Designing a nanobody against an HPr domain-containing protein

The target is an HPr domain-containing protein from Spirochaetota, possibly just one domain of it: MKKVNKKVRIGHSHGIHIRIAQEIVKASQQFTSEITLLKPFQPDEPINAGAILDLMTAGIGFNEEVEIICIGEDADKAIKTIEYILISNFDKNG

The starting binder is a nanobody of 119 residues: QVQLVESGGGLVQAGGSLRLSCTASGRTSSIKAEAWFRQAPGKEREFLATVNLRTGRTYYMDSVKGRFTISRDKGKNTVYLQMDSLKPEDTAVYYCTALSKGYRSEEYWGQGTQVTVSS

Modelled complex:
């Protein structure tokens, strides 16, 4: 069972709002890996990237550092997909 | 196990206000966040607002920001949704939700309360 992790900074100017959270959940459904986000200095408050309510209650803002943790056979592919969503700035063109 | 009960729904004229309540019972100390959703007939369930019970952080959808306010009374295990400047488009069943602490969180849902905004 593969485990990969990477720290990224959120590129979305309004943080993880509902549209971005929906994209994360949709992407998570493409993979069999378990996908978790952690905020800095909060190791006991894991965020399930497959659960919309968990993402919405996390309070993740612009340029905030988060750690992506993927565990599963497709973890390498899963982490790249989640990283891309988190570091992108879809809100910039709005 | 957590049970959620919504109240405060009803019929109101456009431009009016309502305050919804969501009272939690059971293992309420296990709840880390609460949220409000709504669902209009024939439409998908829509997230509205959430509050993190540890930090007090709130988040609002743009469609309700400035009109709706989520707040909590810790002593009563109750979360409120104050809804001002109501529009007919706000007509829906409103659901309270809660998310438990832990690595694999559980989601709890209330039964819903009907809000009808007449023009």
């Amino acid at each position: 069972m593969k485990k990969v992790n990477k720290k990224v900074r959120i590129g979305h100017s309004h943080g993880i709002h509902i549209r971005i959270a929906q994209e994360i959940v949709k992407a998570s459904q493409q993979f069999t890996s378990e996908i978790t986000l952690l905020k800095p200095f909060q190791p006991d408050e894991p965020i399930n990237a497959g659960a919309i309510l968990d993402l919405m209650t996390a309070g993740i803002g612009f340029n905030e550092e988060v750690e992506i943790i993927c565990i599963g056979e497709d973890a390498d592919k899963a982490i790249k997909t989640i990283e891309y969503i988190l570091i992108s700035n879809f809100d910039k063109n709005g | 196990q957590v049970q959620l009960v919504e109240s405060g729904g009803g019929l109101v004229q456009a431009g009016g206000s309502l305050r919804l309540s969501c009272t939690a019972s059971g293992r309420t100390s296990s709840i880390k966040a609460e949220a409000w959703f709504r669902q209009a007939p024939g439409k998908e369930r829509e997230f509205l607002a959430t509050v993190n019970l540890r930090t007090g952080r709130t988040y609002y959808m743009d469609s309700v920001k400035g009109r709706f306010t989520i707040s909590r009374d810790k002593g009563k295990n109750t979360v409120y949704l104050q809804m001002d400047s109501l529009k007919p488009e706000d007509t829906a069943v409103y659901y309270c939700t809660a998310l438990s602490k832990g690595y694999r969180s559980e989601e709890y849902w209330g039964q819903g309360t009907q809000v009808t905004v007449s023009s």

Every structure and binding outcome here is a computational prediction, and nothing has been measured. Numbering runs sequentially along each chain, without an antibody scheme. Target residues are labelled as such; all others belong to the binder.

The site combines a largely hydrophobic helical surface, including target I18, L53, M56 and T57, with acidic target residues E34, E45 and D54. Initially, A35, F37 and L99 gather around target L53, while F47 and Y59 cover target M56. From the three binding loops, K32 in CDR1, R54 in CDR2 and R104 in CDR3 form salt bridges with target D54, E45 and E34, respectively. Each candidate is made from, and compared with, the best design so far, called the incumbent.

With Y103P, predicted binding appears diminished. The CDR3 tyrosine rests against target T36 and P46, and proline offers much less reach while restricting the backbone. Losing that packing may be the cost, but the candidate cannot be placed reliably on the target. The starting design stays.

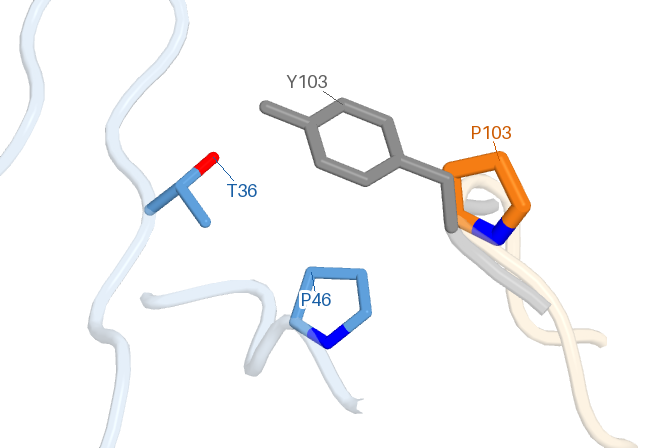
Y103P is overlaid on the earlier pose, with the old side chain gray, the new one orange, and target T36 and P46 blue. In every panel, a dashed line is a polar contact in that particular model; some don't hold up in repeat predictions, and the text doesn't count them.

The binding prediction for R57S with E107V is a loss. R57 in CDR2 touches target G59, despite the like charge of target K39 nearby, and E107 in CDR3 grazes target A51 and L53. Any relief from repulsion is apparently insufficient. No dependable pose emerges, and neither substitution can be blamed alone.

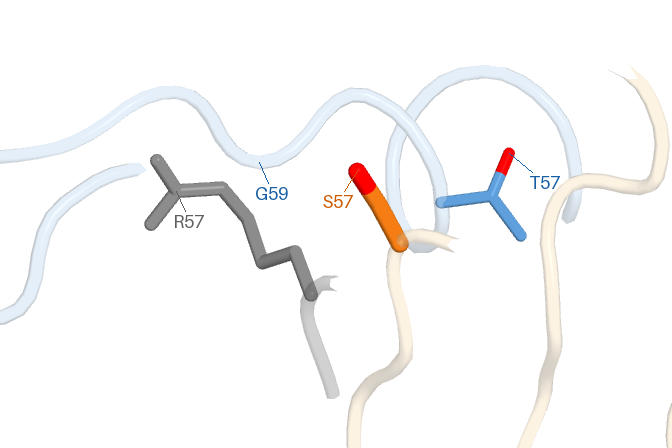
R57S is shown with target T57 and G59.

Following S100V, the binder is expected to bind more tightly, and this candidate becomes the incumbent. Neither serine nor valine at this CDR3 position holds a target contact, but the binder settles differently. R104 gains hydrogen bonds to target N48 and the backbone of target I35, while A33 and T50 stop packing against target T57, and R57 leaves target G59. Valine's branched side chain favors extended backbones, so it may help by reshaping the loop.

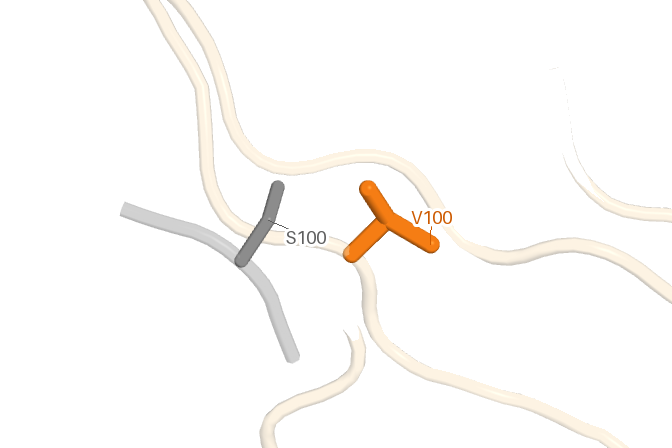
S100V is shown with no target residue close enough to draw.

In the presence of L99N, modelled binding appears weaker. Leucine in CDR3 lies against target L53 and D54. Asparagine still touches target L53 and hydrogen-bonds to its backbone, but gives up target D54, and in the shifted pose F47 leaves target M56. The new polar bond seems a poor exchange for leucine's hydrophobic bulk.

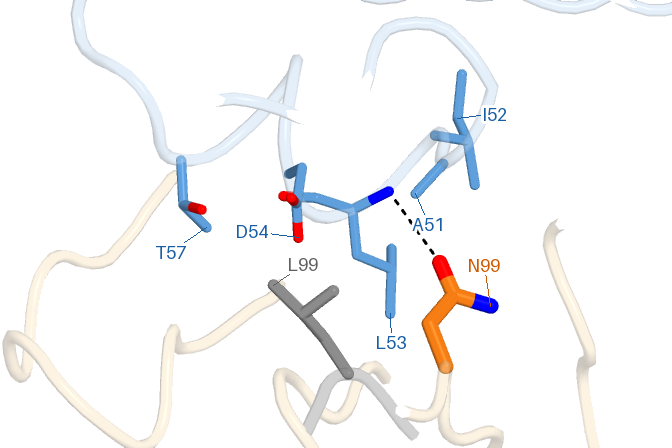
L99N is shown with target A51, I52, L53, D54 and T57.

For S105R, the prediction is a drop in binding. This CDR3 serine hydrogen-bonds to target D54 and, through its own backbone, to target N48. Arginine keeps neither bond, and the binder repositions. A positive charge might look attractive beside an aspartate, but the geometry probably calls for a short side chain.

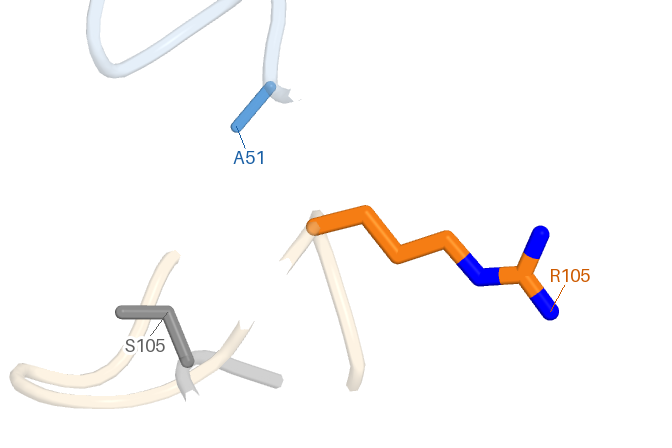
S105R is shown near target A51, with the old binder overlaid on the new pose.

After E107I, the binder is predicted to bind far less tightly. In the incumbent, glutamate lies along target A51, I52 and L53 and hydrogen-bonds to the backbone of the latter two. Isoleucine's side chain cannot accept hydrogen bonds from backbone amides, a plausible explanation, although the candidate's pose is uncertain.

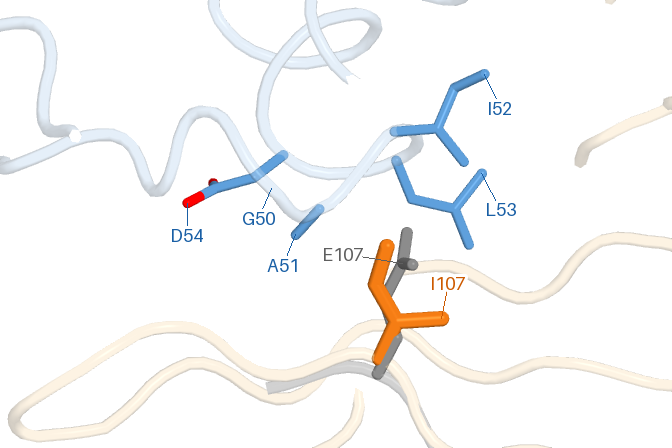
E107I is overlaid on the earlier pose beside target G50 through D54.

With Y103I and E107N together, predicted binding appears about unchanged, so the incumbent stays. Y103 by now only brushes target P46, and isoleucine makes no lasting contact. N107 preserves the bonds to the backbone of target I52 and L53, though K32 loses its salt bridge to target D54. Set beside E107I, this suggests that position 107 needs hydrogen bonding more than negative charge.

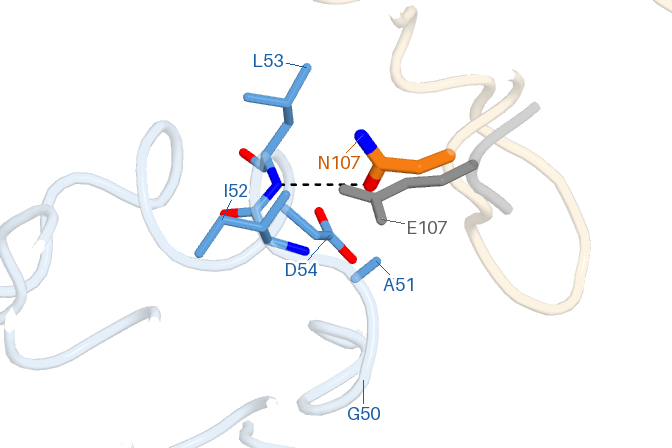
E107N is shown with target G50 through D54.

The computed outcome for E34M with Y103P is a gain in binding, and both join S100V in the incumbent. Binder position 34, in CDR1, has no stable target contact before or after, and proline skims target P46 as tyrosine does. Elsewhere, K32 gains a hydrogen bond to the backbone of target T57. Y103P may be tolerable now because the tyrosine's original packing has already gone, or because M34 compensates. A substitution has to be judged in its current background.

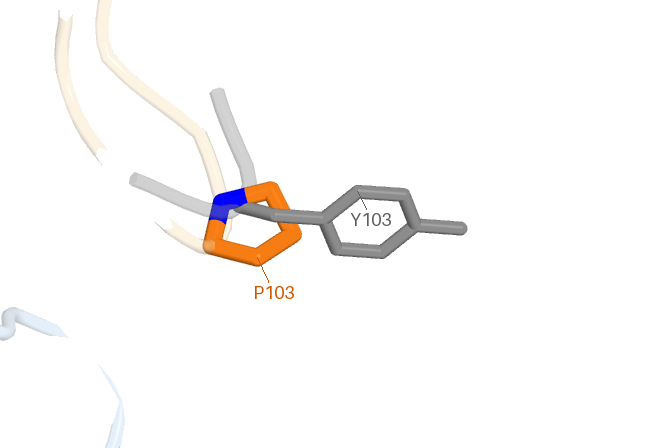
Y103P is shown with no target residue near enough to draw.

Following G102Q and R104E, the binder is expected to hold the target less tightly. Position 102 in CDR3 stays off the interface. R104, however, lies against target E34 and N48 and hydrogen-bonds to target T36, N48 and the I35 backbone. Glutamate loses all of this, and S105 also lets go of target N48. Reversing the charge beside target E34 is the likelier cause, though it is not isolated here.

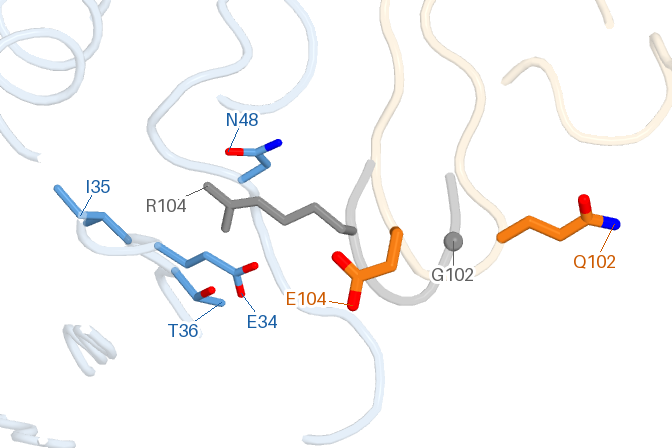
R104E and G102Q are shown with target E34, I35, T36 and N48.

In the presence of K32H and N52S, modelled binding appears greatly diminished. K32 rests on target T57 and hydrogen-bonds to its side chain and backbone, while N52 in CDR2 touches it lightly. Neither replacement maintains a contact, perhaps because both are shorter. New packing between F37 and target L53 does not make up the difference.

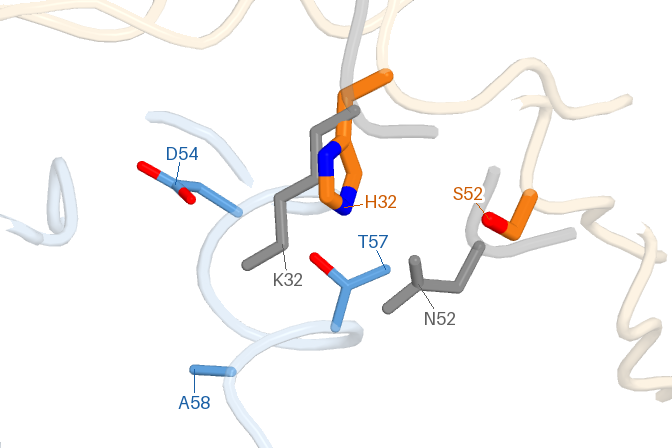
K32H and N52S are shown with target D54, T57 and A58.

The binding prediction for L99D is a large loss. Like asparagine, aspartate touches target L53 and bonds to its backbone but loses leucine's contact with target D54. As the pose moves, K32 loses its bonds to target T57, and K101 its bond to target P46. Placing a negative charge near target D54 probably adds to the cost of removing hydrophobic surface.

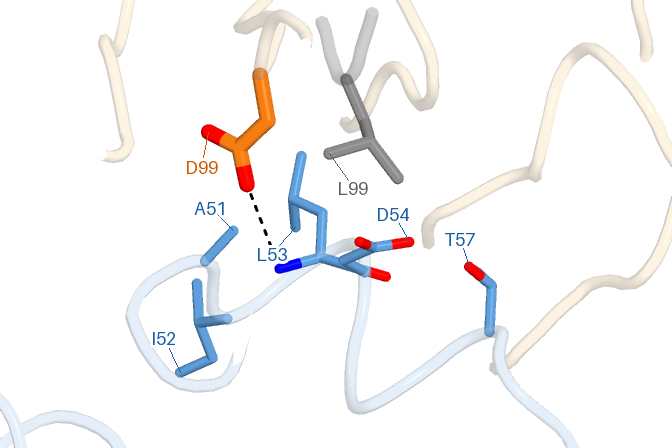
L99D is shown with target A51, I52, L53, D54 and T57.

After K32Y and N52D, binding is predicted to be less tight. Lysine's hydrogen bonds to target T57 disappear, along with asparagine's glancing contact there, and neither new residue settles on the target. A rigid aromatic ring may be unable to reach where flexible lysine does, though the pair leaves the responsibility unclear.

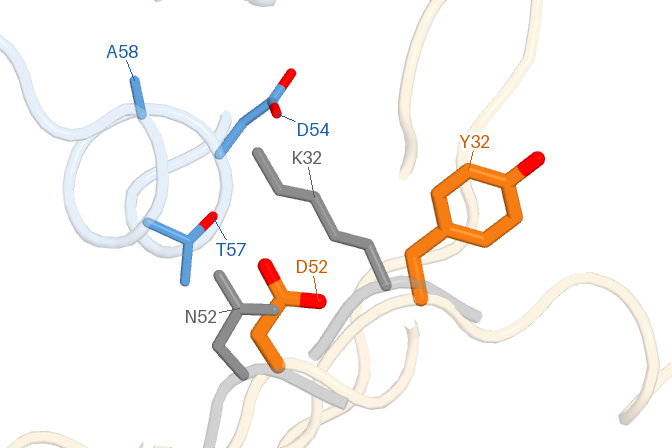
K32Y and N52D are shown with target D54, T57 and A58.

With N52S and R104E, computed binding appears much weaker. The candidate replaces both the asparagine that brushes target T57 and the arginine that engages target E34, I35, T36 and N48, and no trustworthy pose results. Repulsion from target E34 is again plausible. Both pairs containing N52S fare very poorly, hinting that N52 matters more than its light contact implies, but neither isolates it.

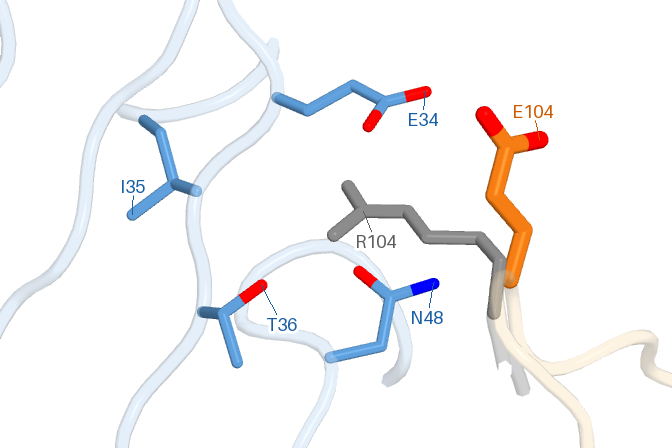
R104E is shown with target E34, I35, T36 and N48.

For K32Y alone, the binding prediction is a loss, so this substitution is costly even with N52 intact. Tyrosine only grazes target T57, without lysine's hydrogen bonds. R104 also loses its bonds to target I35, T36 and N48, suggesting that a disturbance in CDR1 can spread to CDR3.

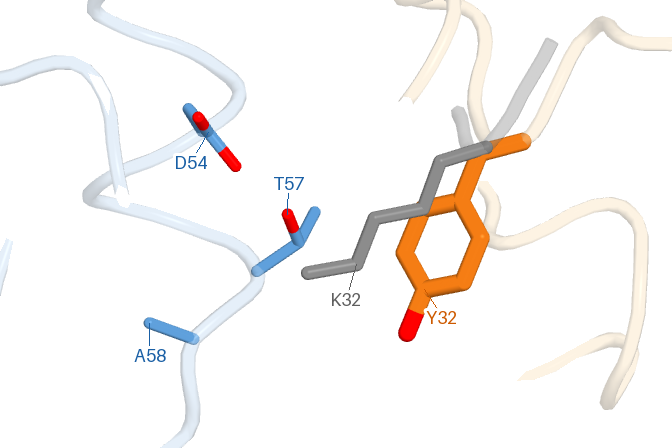
K32Y is shown with target D54, T57 and A58.

Following L99G, the binder is expected to bind far less tightly. Glycine removes the whole side chain that lies against target L53 and D54, and the candidate's placement becomes unreliable. It probably leaves a cavity at the center of the interface and may loosen CDR3 as well.

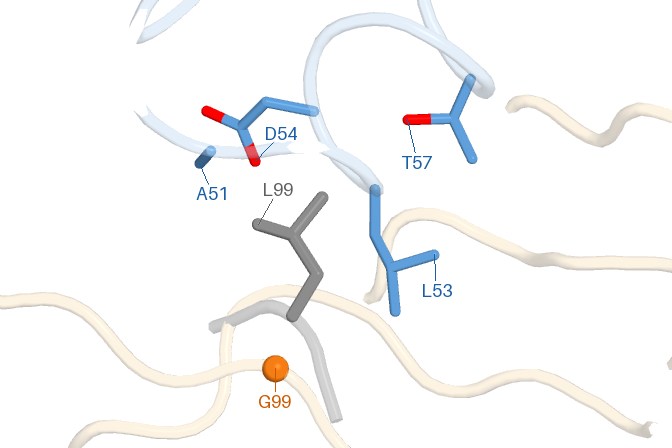
L99G is shown with target A51, L53, D54 and T57.

In the presence of T50W and S105L, predicted binding appears sharply reduced. T50 in CDR2 just reaches target L53, so tryptophan may crowd that space, while leucine cannot reproduce serine's side-chain hydrogen bond to target D54. With two substitutions and no dependable pose, both explanations remain tentative.

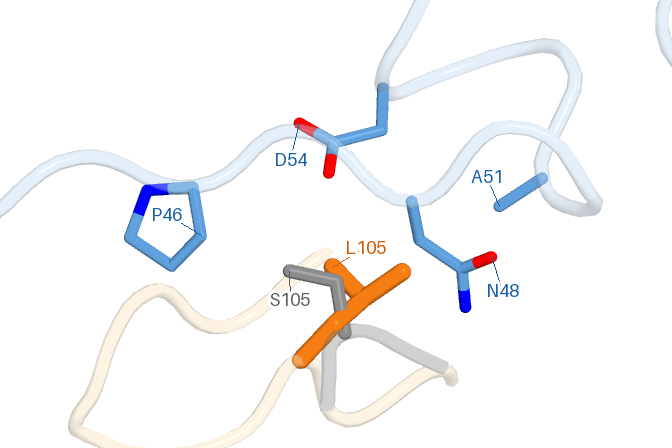
S105L is shown with target P46, N48, A51 and D54.

The computed outcome for L99V with K101T is a large loss of binding. Valine keeps leucine's contact with target L53 but not with target D54. K101 in CDR3 forms a salt bridge with target D54 and hydrogen-bonds to the backbone of target P46, and threonine does neither. The binder moves, and K32 loses its bonds to target T57. Shortening two partners of target D54 at once may explain the size of the loss.

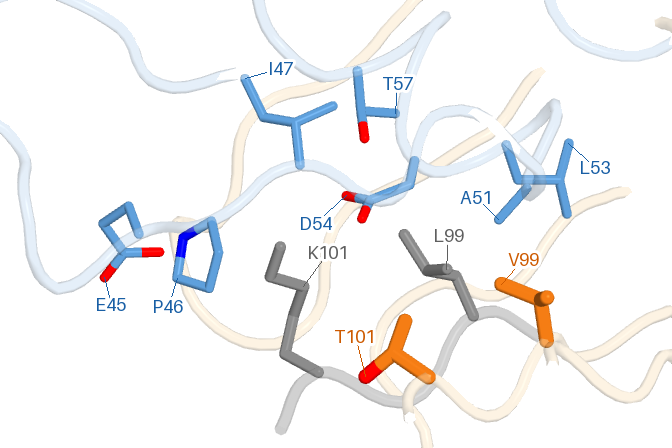
L99V and K101T are shown with target residues including P46, L53, D54 and T57.

After S30R and R57N, the binder is predicted to bind more tightly, and both substitutions enter the incumbent. Neither position 30 in CDR1 nor position 57 in CDR2 holds a persistent target contact before or after, so the contacts do not explain the gain. Relocating a positive charge could improve longer-range electrostatics, but that is conjecture.

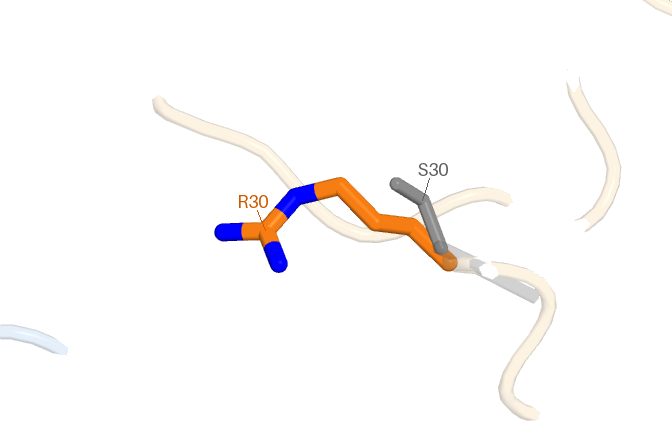
S30R is shown with no target residue close enough to draw.

With A35I and E107Y, modelled binding appears greatly diminished. The small A35 in CDR1 sits against target L53, where isoleucine may not fit. Tyrosine is probably too bulky to take over glutamate's bonds to the backbone of target I52 and L53. The candidate cannot be placed with confidence, and the two effects cannot be separated.

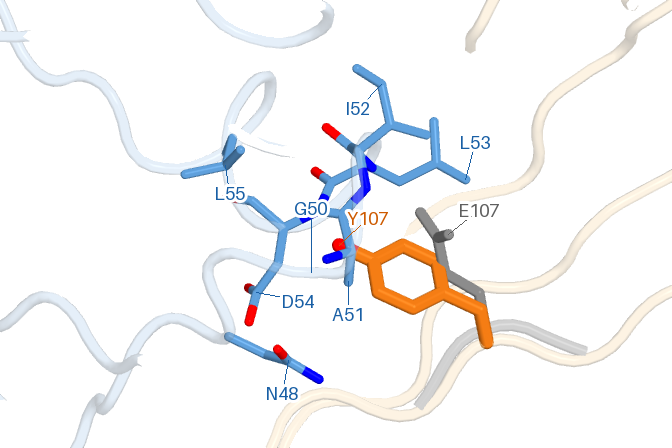
E107Y is overlaid on the earlier pose beside target N48 and G50 through L55.

The best design overall carries S30R, E34M, R57N, S100V and Y103P. It is predicted to bind far better than the start, with moderate confidence in its modelled interface. Its sequence is: QVQLVESGGGLVQAGGSLRLSCTASGRTSRIKAMAWFRQAPGKEREFLATVNLRTGNTYYMDSVKGRFTISRDKGKNTVYLQMDSLKPEDTAVYYCTALVKGPRSEEYWGQGTQVTVSS

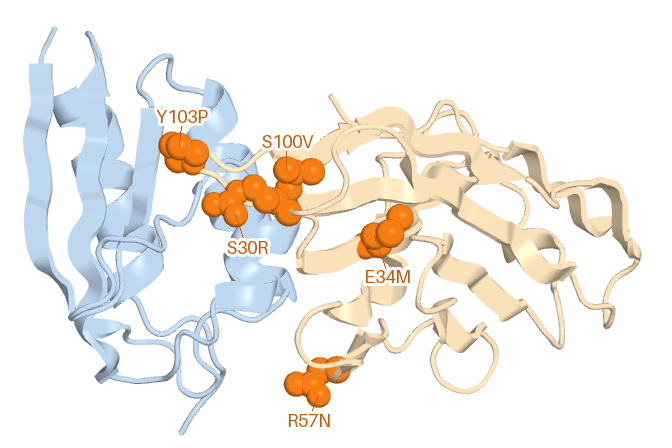
The whole final complex is shown with the target pale blue, the binder pale orange, and the side chains that differ from the start as orange spheres.

Against this target, the predictions favor a snug hydrophobic center: leucine at 99 and alanine at 35 against target L53, with F47, Y59 and M61 covering the patch formed by target I18 and M56. Around it they favor long, positive side chains, with K32 reaching target T57, R54 paired with target E45, K101 with target D54, and R104 with target E34 and its neighbors. Position 105 appears to need a small hydrogen-bonding residue beside target D54, and position 107 an acceptor, such as glutamate or asparagine, for the backbone of target I52 and L53.

The predictions disfavor polar or smaller residues at 99, rings at 32, bulk at 105 and hydrophobic residues at 107. On the evidence of paired substitutions only, they also disfavor an acid at 104 and larger residues at 35 or 50. The predicted gains all come from loop positions with little or no direct contact, so the favored approach is to preserve the residues that hold the target and vary the loops around them.